Researcher: This site mixes charged arginines and lysines with greasy rings and exposed backbone, so a binder must replace the water around polar groups while covering the nonpolar ones. The target is a PilZ domain protein from Pseudooctadecabacter.

Target sequence, possibly a single domain: MKYRAHRYPTRFPVTVDIGGTGVRAVITSISSSGACLNMQPAPKTGQMLTLRHTNTRHVAKVKWATEDKAGIAFSPPLSKPALDRIRFGVNQIGGHTRPRKIGFAG

Starting minibinder, 78 residues: GRYLIAVYDDPKDPDYLIVIVDLNDPNKDYDPADPKDPNKNVTFRYDKKTKTFTLIEDEAGASPAMIARAKRLALPWV

Predicted structure:
Amino acid sequence: MKYRAHRYPTRFPVTVDIGGTGVRAVITSISSSGACLNMQPAPKTGQMLTLRHTNTRHVAKVKWATEDKAGIAFSPPLSKPALDRIRFGVNQIGGHTRPRKIGFAG
Amino acid sequence: GRYLIAVYDDPKDPDYLIVIVDLNDPNKDYDPADPKDPNKNVTFRYDKKTKTFTLIEDEAGASPAMIARAKRLALPWV
């Protein structure tokens, strides 16, 4: 294949800060430009939020939301190292695990 | 077609893996922030002892045939 996917499946726990309130969430899909989150309660479209994991923060705007999911756009887009930390997991006490394998099947 | 696959250890139980198969076209750029590009993950819990997959989430609305195909494609990865 000549093309690389811009979107990666993930299971990466984060805390979402909205107005000083932290909500646990899971990033289920990630690209440099955005992410899909599972979270309850879901945020509202148009809200600004901060994703926190370990010592890292990413600012994003909610582009769509359902009852328990949201799509967010990063502002600014993630650097490649930041994206790769989420794709490949940061091994942290009590939290994130590195995926065993990532690749293409078929 | 080809699908992206990610395999994780289950942090709650070392006898299991979490297997995610993304049924989106891997050759197409997708934007998770675009509602027209929905997440299409099919997520399994794989029991290492019984060598069986249990569907725990289907964000794609996949048919039974597609679920079976996702399991077959994931099998070499476990």

How do they meet?

Modeller: Every structure and binding effect here is a prediction model's presumably reasonable guess, and none is measured. The binder's first strand pairs with the target backbone from R100 to A105. A long binder loop reaches target R7 and the surface around S31 and W64.

Researcher: Trial 1 makes Y3I, A6W and D9Y in that strand. What happens?

Modeller: Binder Y3 pairs with the backbone of target A105, A6 grazes target P9, K101 and I102, and D9 forms a salt bridge with target R100. Predicted affinity decreases, and the parent, our best design so far, stays. No reliable pose emerges, so crowding by tryptophan and a lost salt bridge are only possibilities.

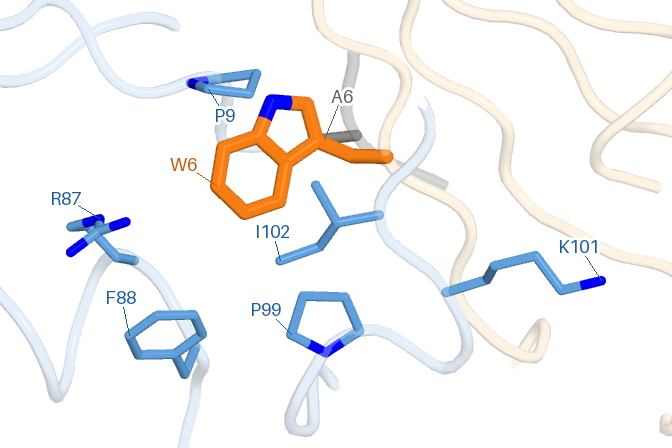
A6W near target P9, K101 and I102, with the old side chain gray, the new one orange and target residues blue. These views use one predicted model apiece and draw its polar contacts as dashes; the text goes by what most predictions agree on, which may be fewer bonds.

Researcher: Trial 2 puts K36N and D37Y in the long loop.

Modeller: Binder K36 has no steady partner, and D37 just brushes target R7. Predicted affinity increases, making this the parent. Y37 hydrogen-bonds to target S29 while N36 stays unengaged. Tyrosine's longer reach may help, though neither replacement is tested alone.

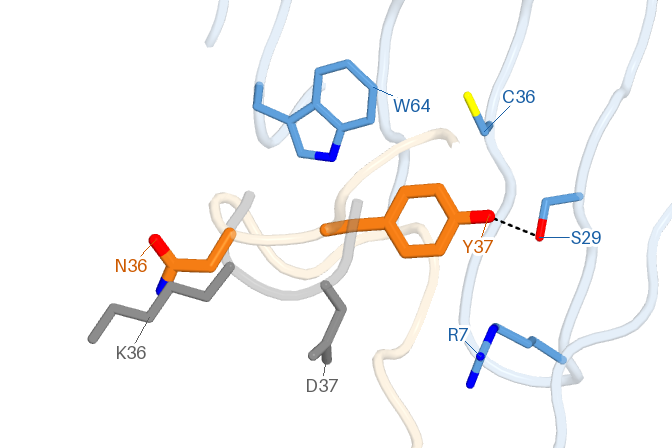
D37Y and K36N with target R7, S29, C36 and W64.

Researcher: What about the loop replacements R2H and D34S in trial 3?

Modeller: Binder R2 lies against target F104 and A105, and the D34 backbone hydrogen-bonds to target W64. The pair decreases predicted affinity and is dropped. The complex is too uncertain to show why.

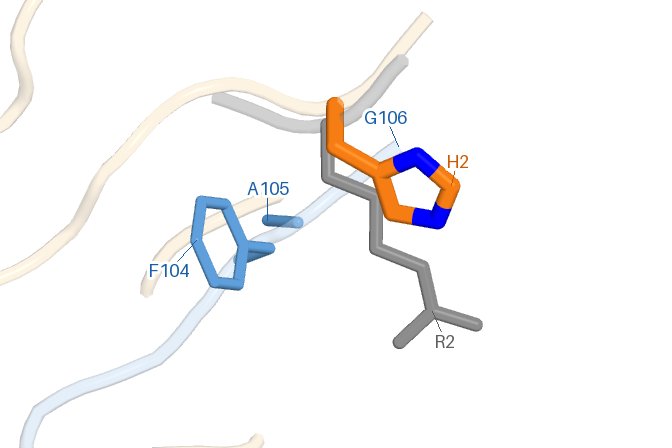
R2H beside target F104, A105 and G106.

Researcher: Trial 4 combines L4I in the first strand with N24G in a loop.

Modeller: Binder L4 touches target R7, P9 and F104, and N24 also rests on that arginine. Here predicted affinity increases, and both are kept. I4 contacts target Y8, P9 and F104, while G24 hardly reaches target R7. Beta-branched isoleucine may suit the strand, or glycine may relax the loop.

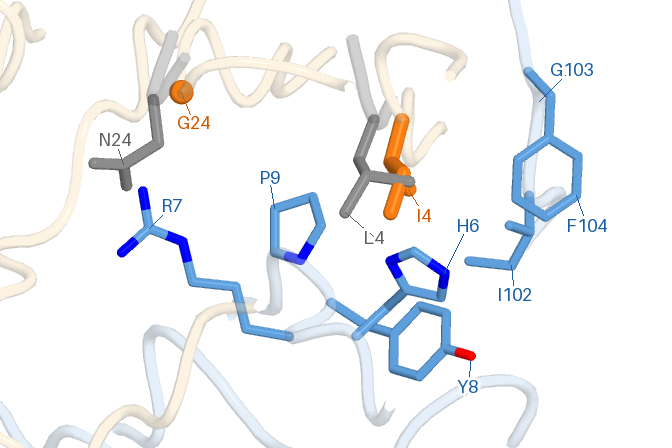
L4I and N24G with target R7, Y8, P9 and F104.

Researcher: Trial 5 makes I4E, plus E57M in the fourth strand.

Modeller: Binder I4 sits among those target rings, while E57 only skims target R11 and N38. Predicted affinity decreases sharply, so the parent stands. There is no dependable pose, but burying a carboxylate in a nonpolar patch would plausibly be costly.

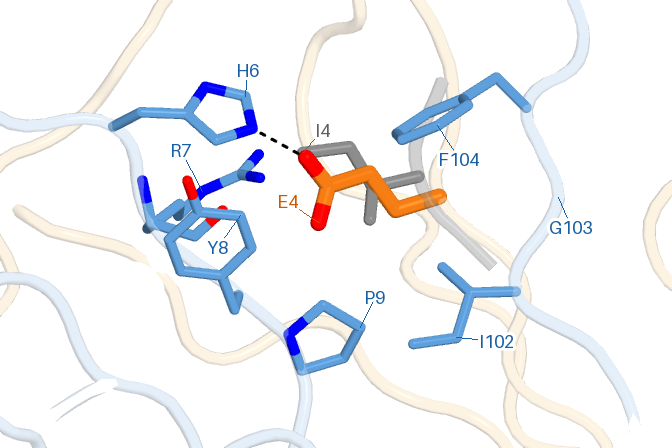
I4E among target Y8, P9 and F104.

Researcher: How does the long loop take P32F, A33I and K40Q in trial 6?

Modeller: Binder P32 nestles against target R7, S29 to S31 and G34 to C36, with its backbone bonded to target W64. A33 touches target K63 and A73, and K40 grazes target R7. A large decrease in predicted affinity rules the set out. The binder cannot be placed confidently; perhaps the larger side chains overfill a snug surface.

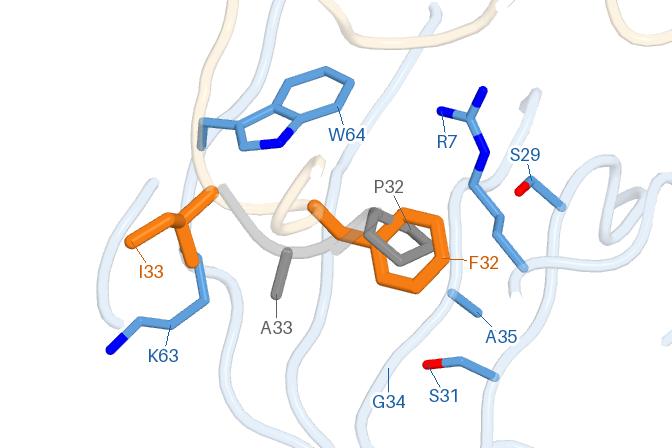
P32F and A33I near target S29, G34, K63 and W64.

Researcher: Trial 7 pairs R2I with I20A in the second strand.

Modeller: Binder R2 contacts target F104 and A105, and I20 covers target P9 and T10. Predicted affinity decreases greatly, and neither is kept. No trustworthy structure results, though alanine could leave a gap at the interface or within the binder.

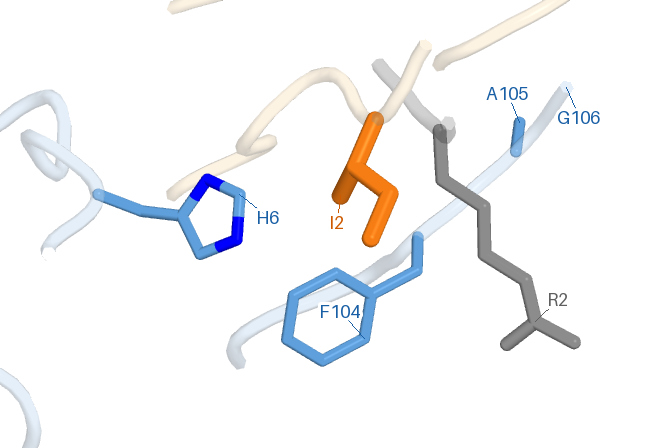
R2I, laid onto the parent's pose, near target F104 and A105.

Researcher: Trial 8 tries Y30W and D34K in the long loop.

Modeller: Binder Y30 leans on target R7, and D34 now only brushes target W64. Predicted affinity decreases steeply, leaving the parent in place. W30 and K34 keep the same partners, so local contacts do not explain it. Elsewhere, binder D9 loses a salt bridge to target R98, which may reflect a wider shift.

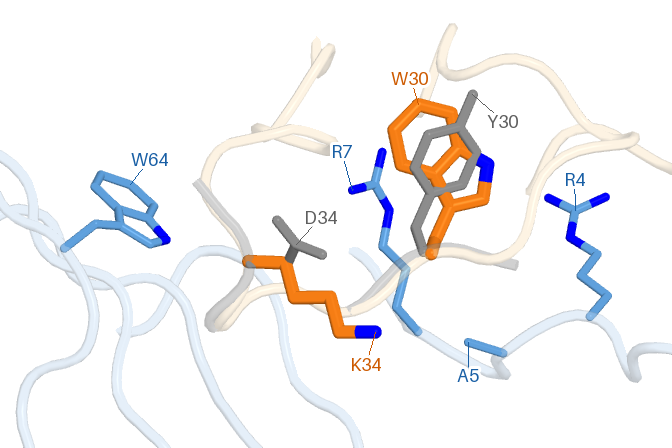
Y30W and D34K with target R7 and W64.

Researcher: And trial 9, with D22E in the second strand and W77F in the helix?

Modeller: Binder D22 forms a salt bridge with target R7 and touches target P9, while W77 lies over target G103 and F104. The variant is discarded after a large decrease in predicted affinity. Its pose is unresolved. The longer acid may misplace its charge, or phenylalanine may cover too little.

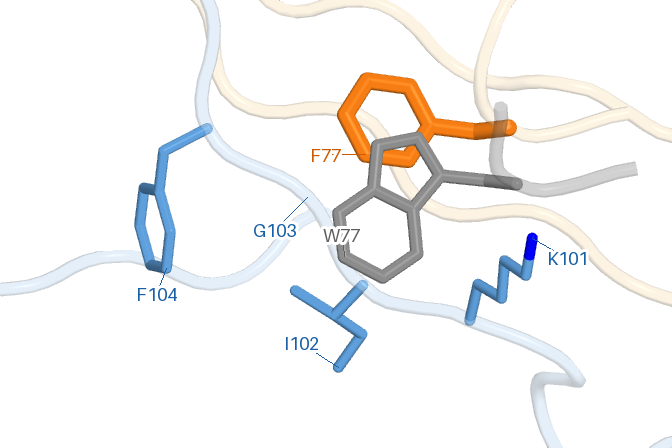
W77F beside target K101, G103 and F104.

Researcher: Trial 10 brings D31A and P38D to the long loop.

Modeller: Binder D31 hydrogen-bonds to target S33, and the P38 backbone to target R7. Predicted affinity decreases markedly, so both are dropped. Without a credible pose I can only suggest that alanine forfeits a hydrogen bond, or that the relocated charge disturbs the loop.

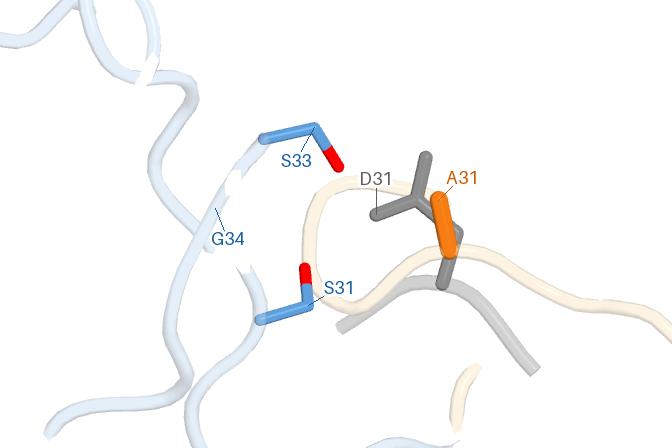
D31A near target S31, S33 and G34.

Researcher: Trial 11 has D29Y and E59N in loops, along with W77Y.

Modeller: Binder D29 touches target R4, E59 forms a salt bridge with target K69, and W77 covers target G103 and F104. Predicted affinity increases, and all three enter the parent. Y29 spreads over target A5, H6 and R7, while N59 scarcely meets target K69. Y77 contacts target K101 and G103 and hydrogen-bonds to the backbone of target F104. Phenylalanine's side chain cannot make that bond, which may matter, but the credit cannot be divided.

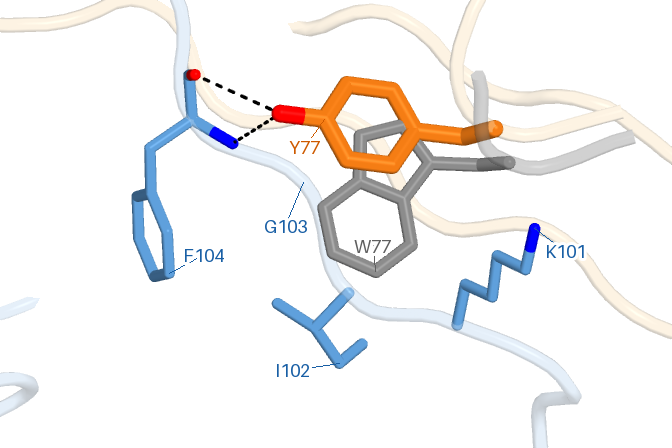
W77Y beside target K101, G103 and F104.

Researcher: What do R2H, A33G and P38Q do in trial 12?

Modeller: Binder R2 rests on target F104 and A105 and bonds to the former's backbone. A33 touches target A73, and P38 grazes target R7. The result is an increase in predicted affinity and a new parent. H2 keeps the packing, G33 lightly skirts target G34, K63 and W64, and Q38 has no steady partner. Glycine may let the loop settle. R2H also appears in trial 3's decrease, so its companions or the changed parent probably make the difference.

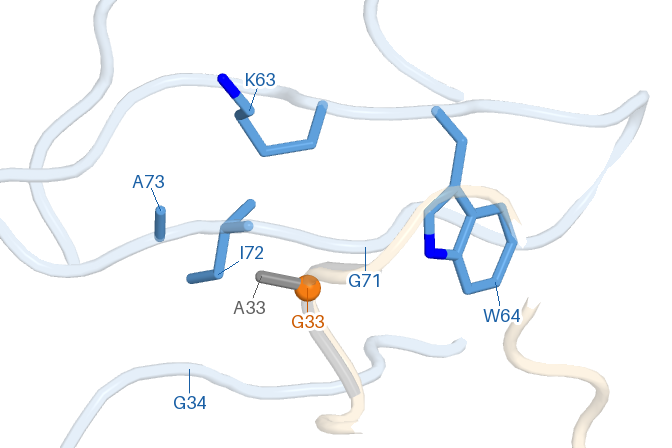
A33G near target G34, K63, W64 and A73.

Researcher: Trial 13 alters both ends of the binder with G1S and Y77R.

Modeller: Binder G1 brushes target G106, while Y77 lies on target K101 and G103 and bonds to the target F104 backbone. Predicted affinity decreases strongly, and the parent remains. S1 makes only glancing contact. R77 keeps the packing but loses the hydrogen bond, and its positive charge may be unwelcome beside target K101.

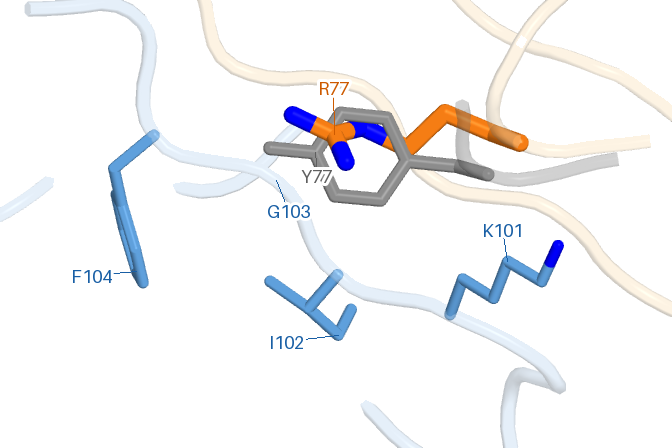
Y77R beside target K101, G103 and F104.

Researcher: Trial 14 makes Y29M and N59H.

Modeller: In this parent, Y29 contacts target H6 and R7, and N59 hydrogen-bonds to target K69. Predicted affinity is essentially unchanged, so the parent is retained. M29 still covers target R7, and H59 both bonds to and rests against target K69. The replacements seem to do much the same jobs.

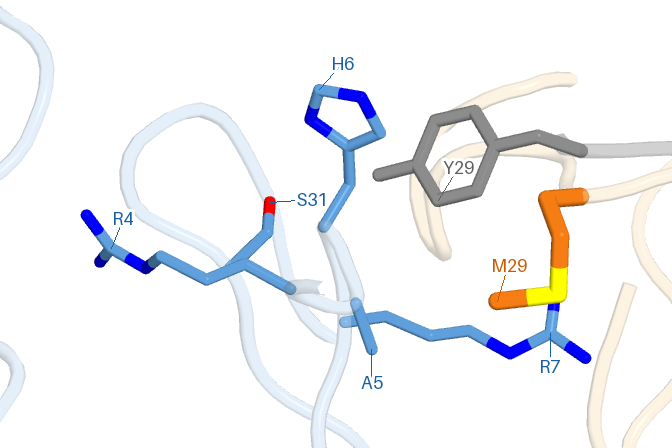
Y29M near target H6 and R7.

Researcher: How about P32Q and N39D in trial 15?

Modeller: Binder P32 occupies its seat around target G34, while N39, further along the loop, hydrogen-bonds to target T28 and touches target C36 and K69. There is a large decrease in predicted affinity, and neither is adopted. Yet Q32 gains hydrogen bonds to target S29, I30 and S31, and D39 adds a salt bridge to target K69. The contacts do not explain the result; lost proline rigidity or the cost of shedding water might.

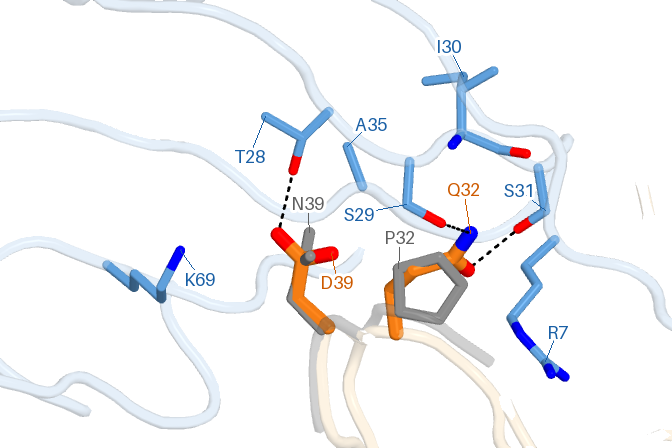
P32Q and N39D with target T28, S29, S31 and K69.

Researcher: Trial 16 puts G33S and P35Y in the long loop and T43Y in the third strand.

Modeller: All three make only light contact, G33 and P35 near target K63 and W64, and T43 near target R11. Predicted affinity decreases heavily, so the parent holds. No convincing pose appears, but added bulk or altered backbone preferences could distort the loop.

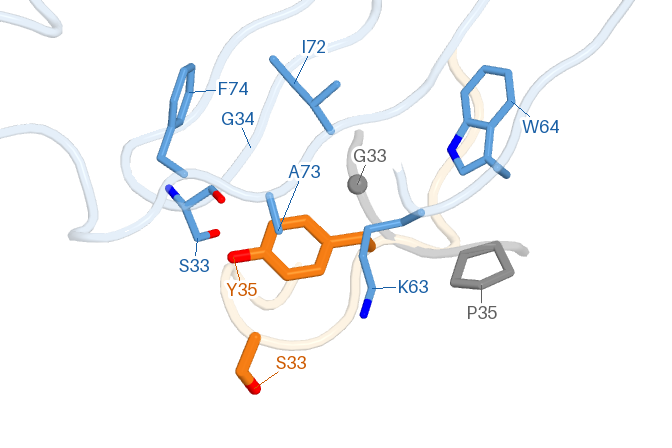
P35Y and G33S, laid onto the parent's pose, near target K63, W64 and A73.

Researcher: Which design is best overall?

Modeller: The one from trial 12, with a confidently modelled interface and predicted affinity far above the start. It carries R2H, L4I, N24G, D29Y, A33G, K36N, D37Y, P38Q, E59N and W77Y.

Final sequence: GHYIIAVYDDPKDPDYLIVIVDLGDPNKYYDPGDPNYQNKNVTFRYDKKTKTFTLIEDNAGASPAMIARAKRLALPYV

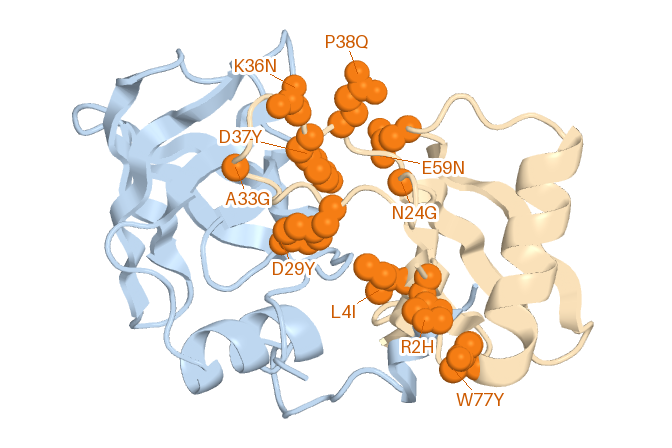
The final complex, with the target pale blue, the binder pale orange and side chains that differ from the start as orange spheres.

Researcher: What does this target want from a binder?

Modeller: The predictions favor a strand whose positions 3, 5 and 7 pair with the target backbone, with nonpolar binder I4 and I20 covering target P9. They favor surrounding target R7 with an aspartate at binder position 22, tyrosine at 37, and tyrosine or perhaps methionine at 29. The loop fares best with proline at 32, a tiny residue at 33, and hydrogen bonds from binder D31 and N39. At 77, tyrosine offers both packing and a bond to the target backbone.

Since replacements always come in groups, the cautions are inferences: avoid charge at binder positions 4 and 77, bulk at 6, 32, 33 and 35, and trimming position 20. Extra polar contacts alone do not ensure higher predicted affinity.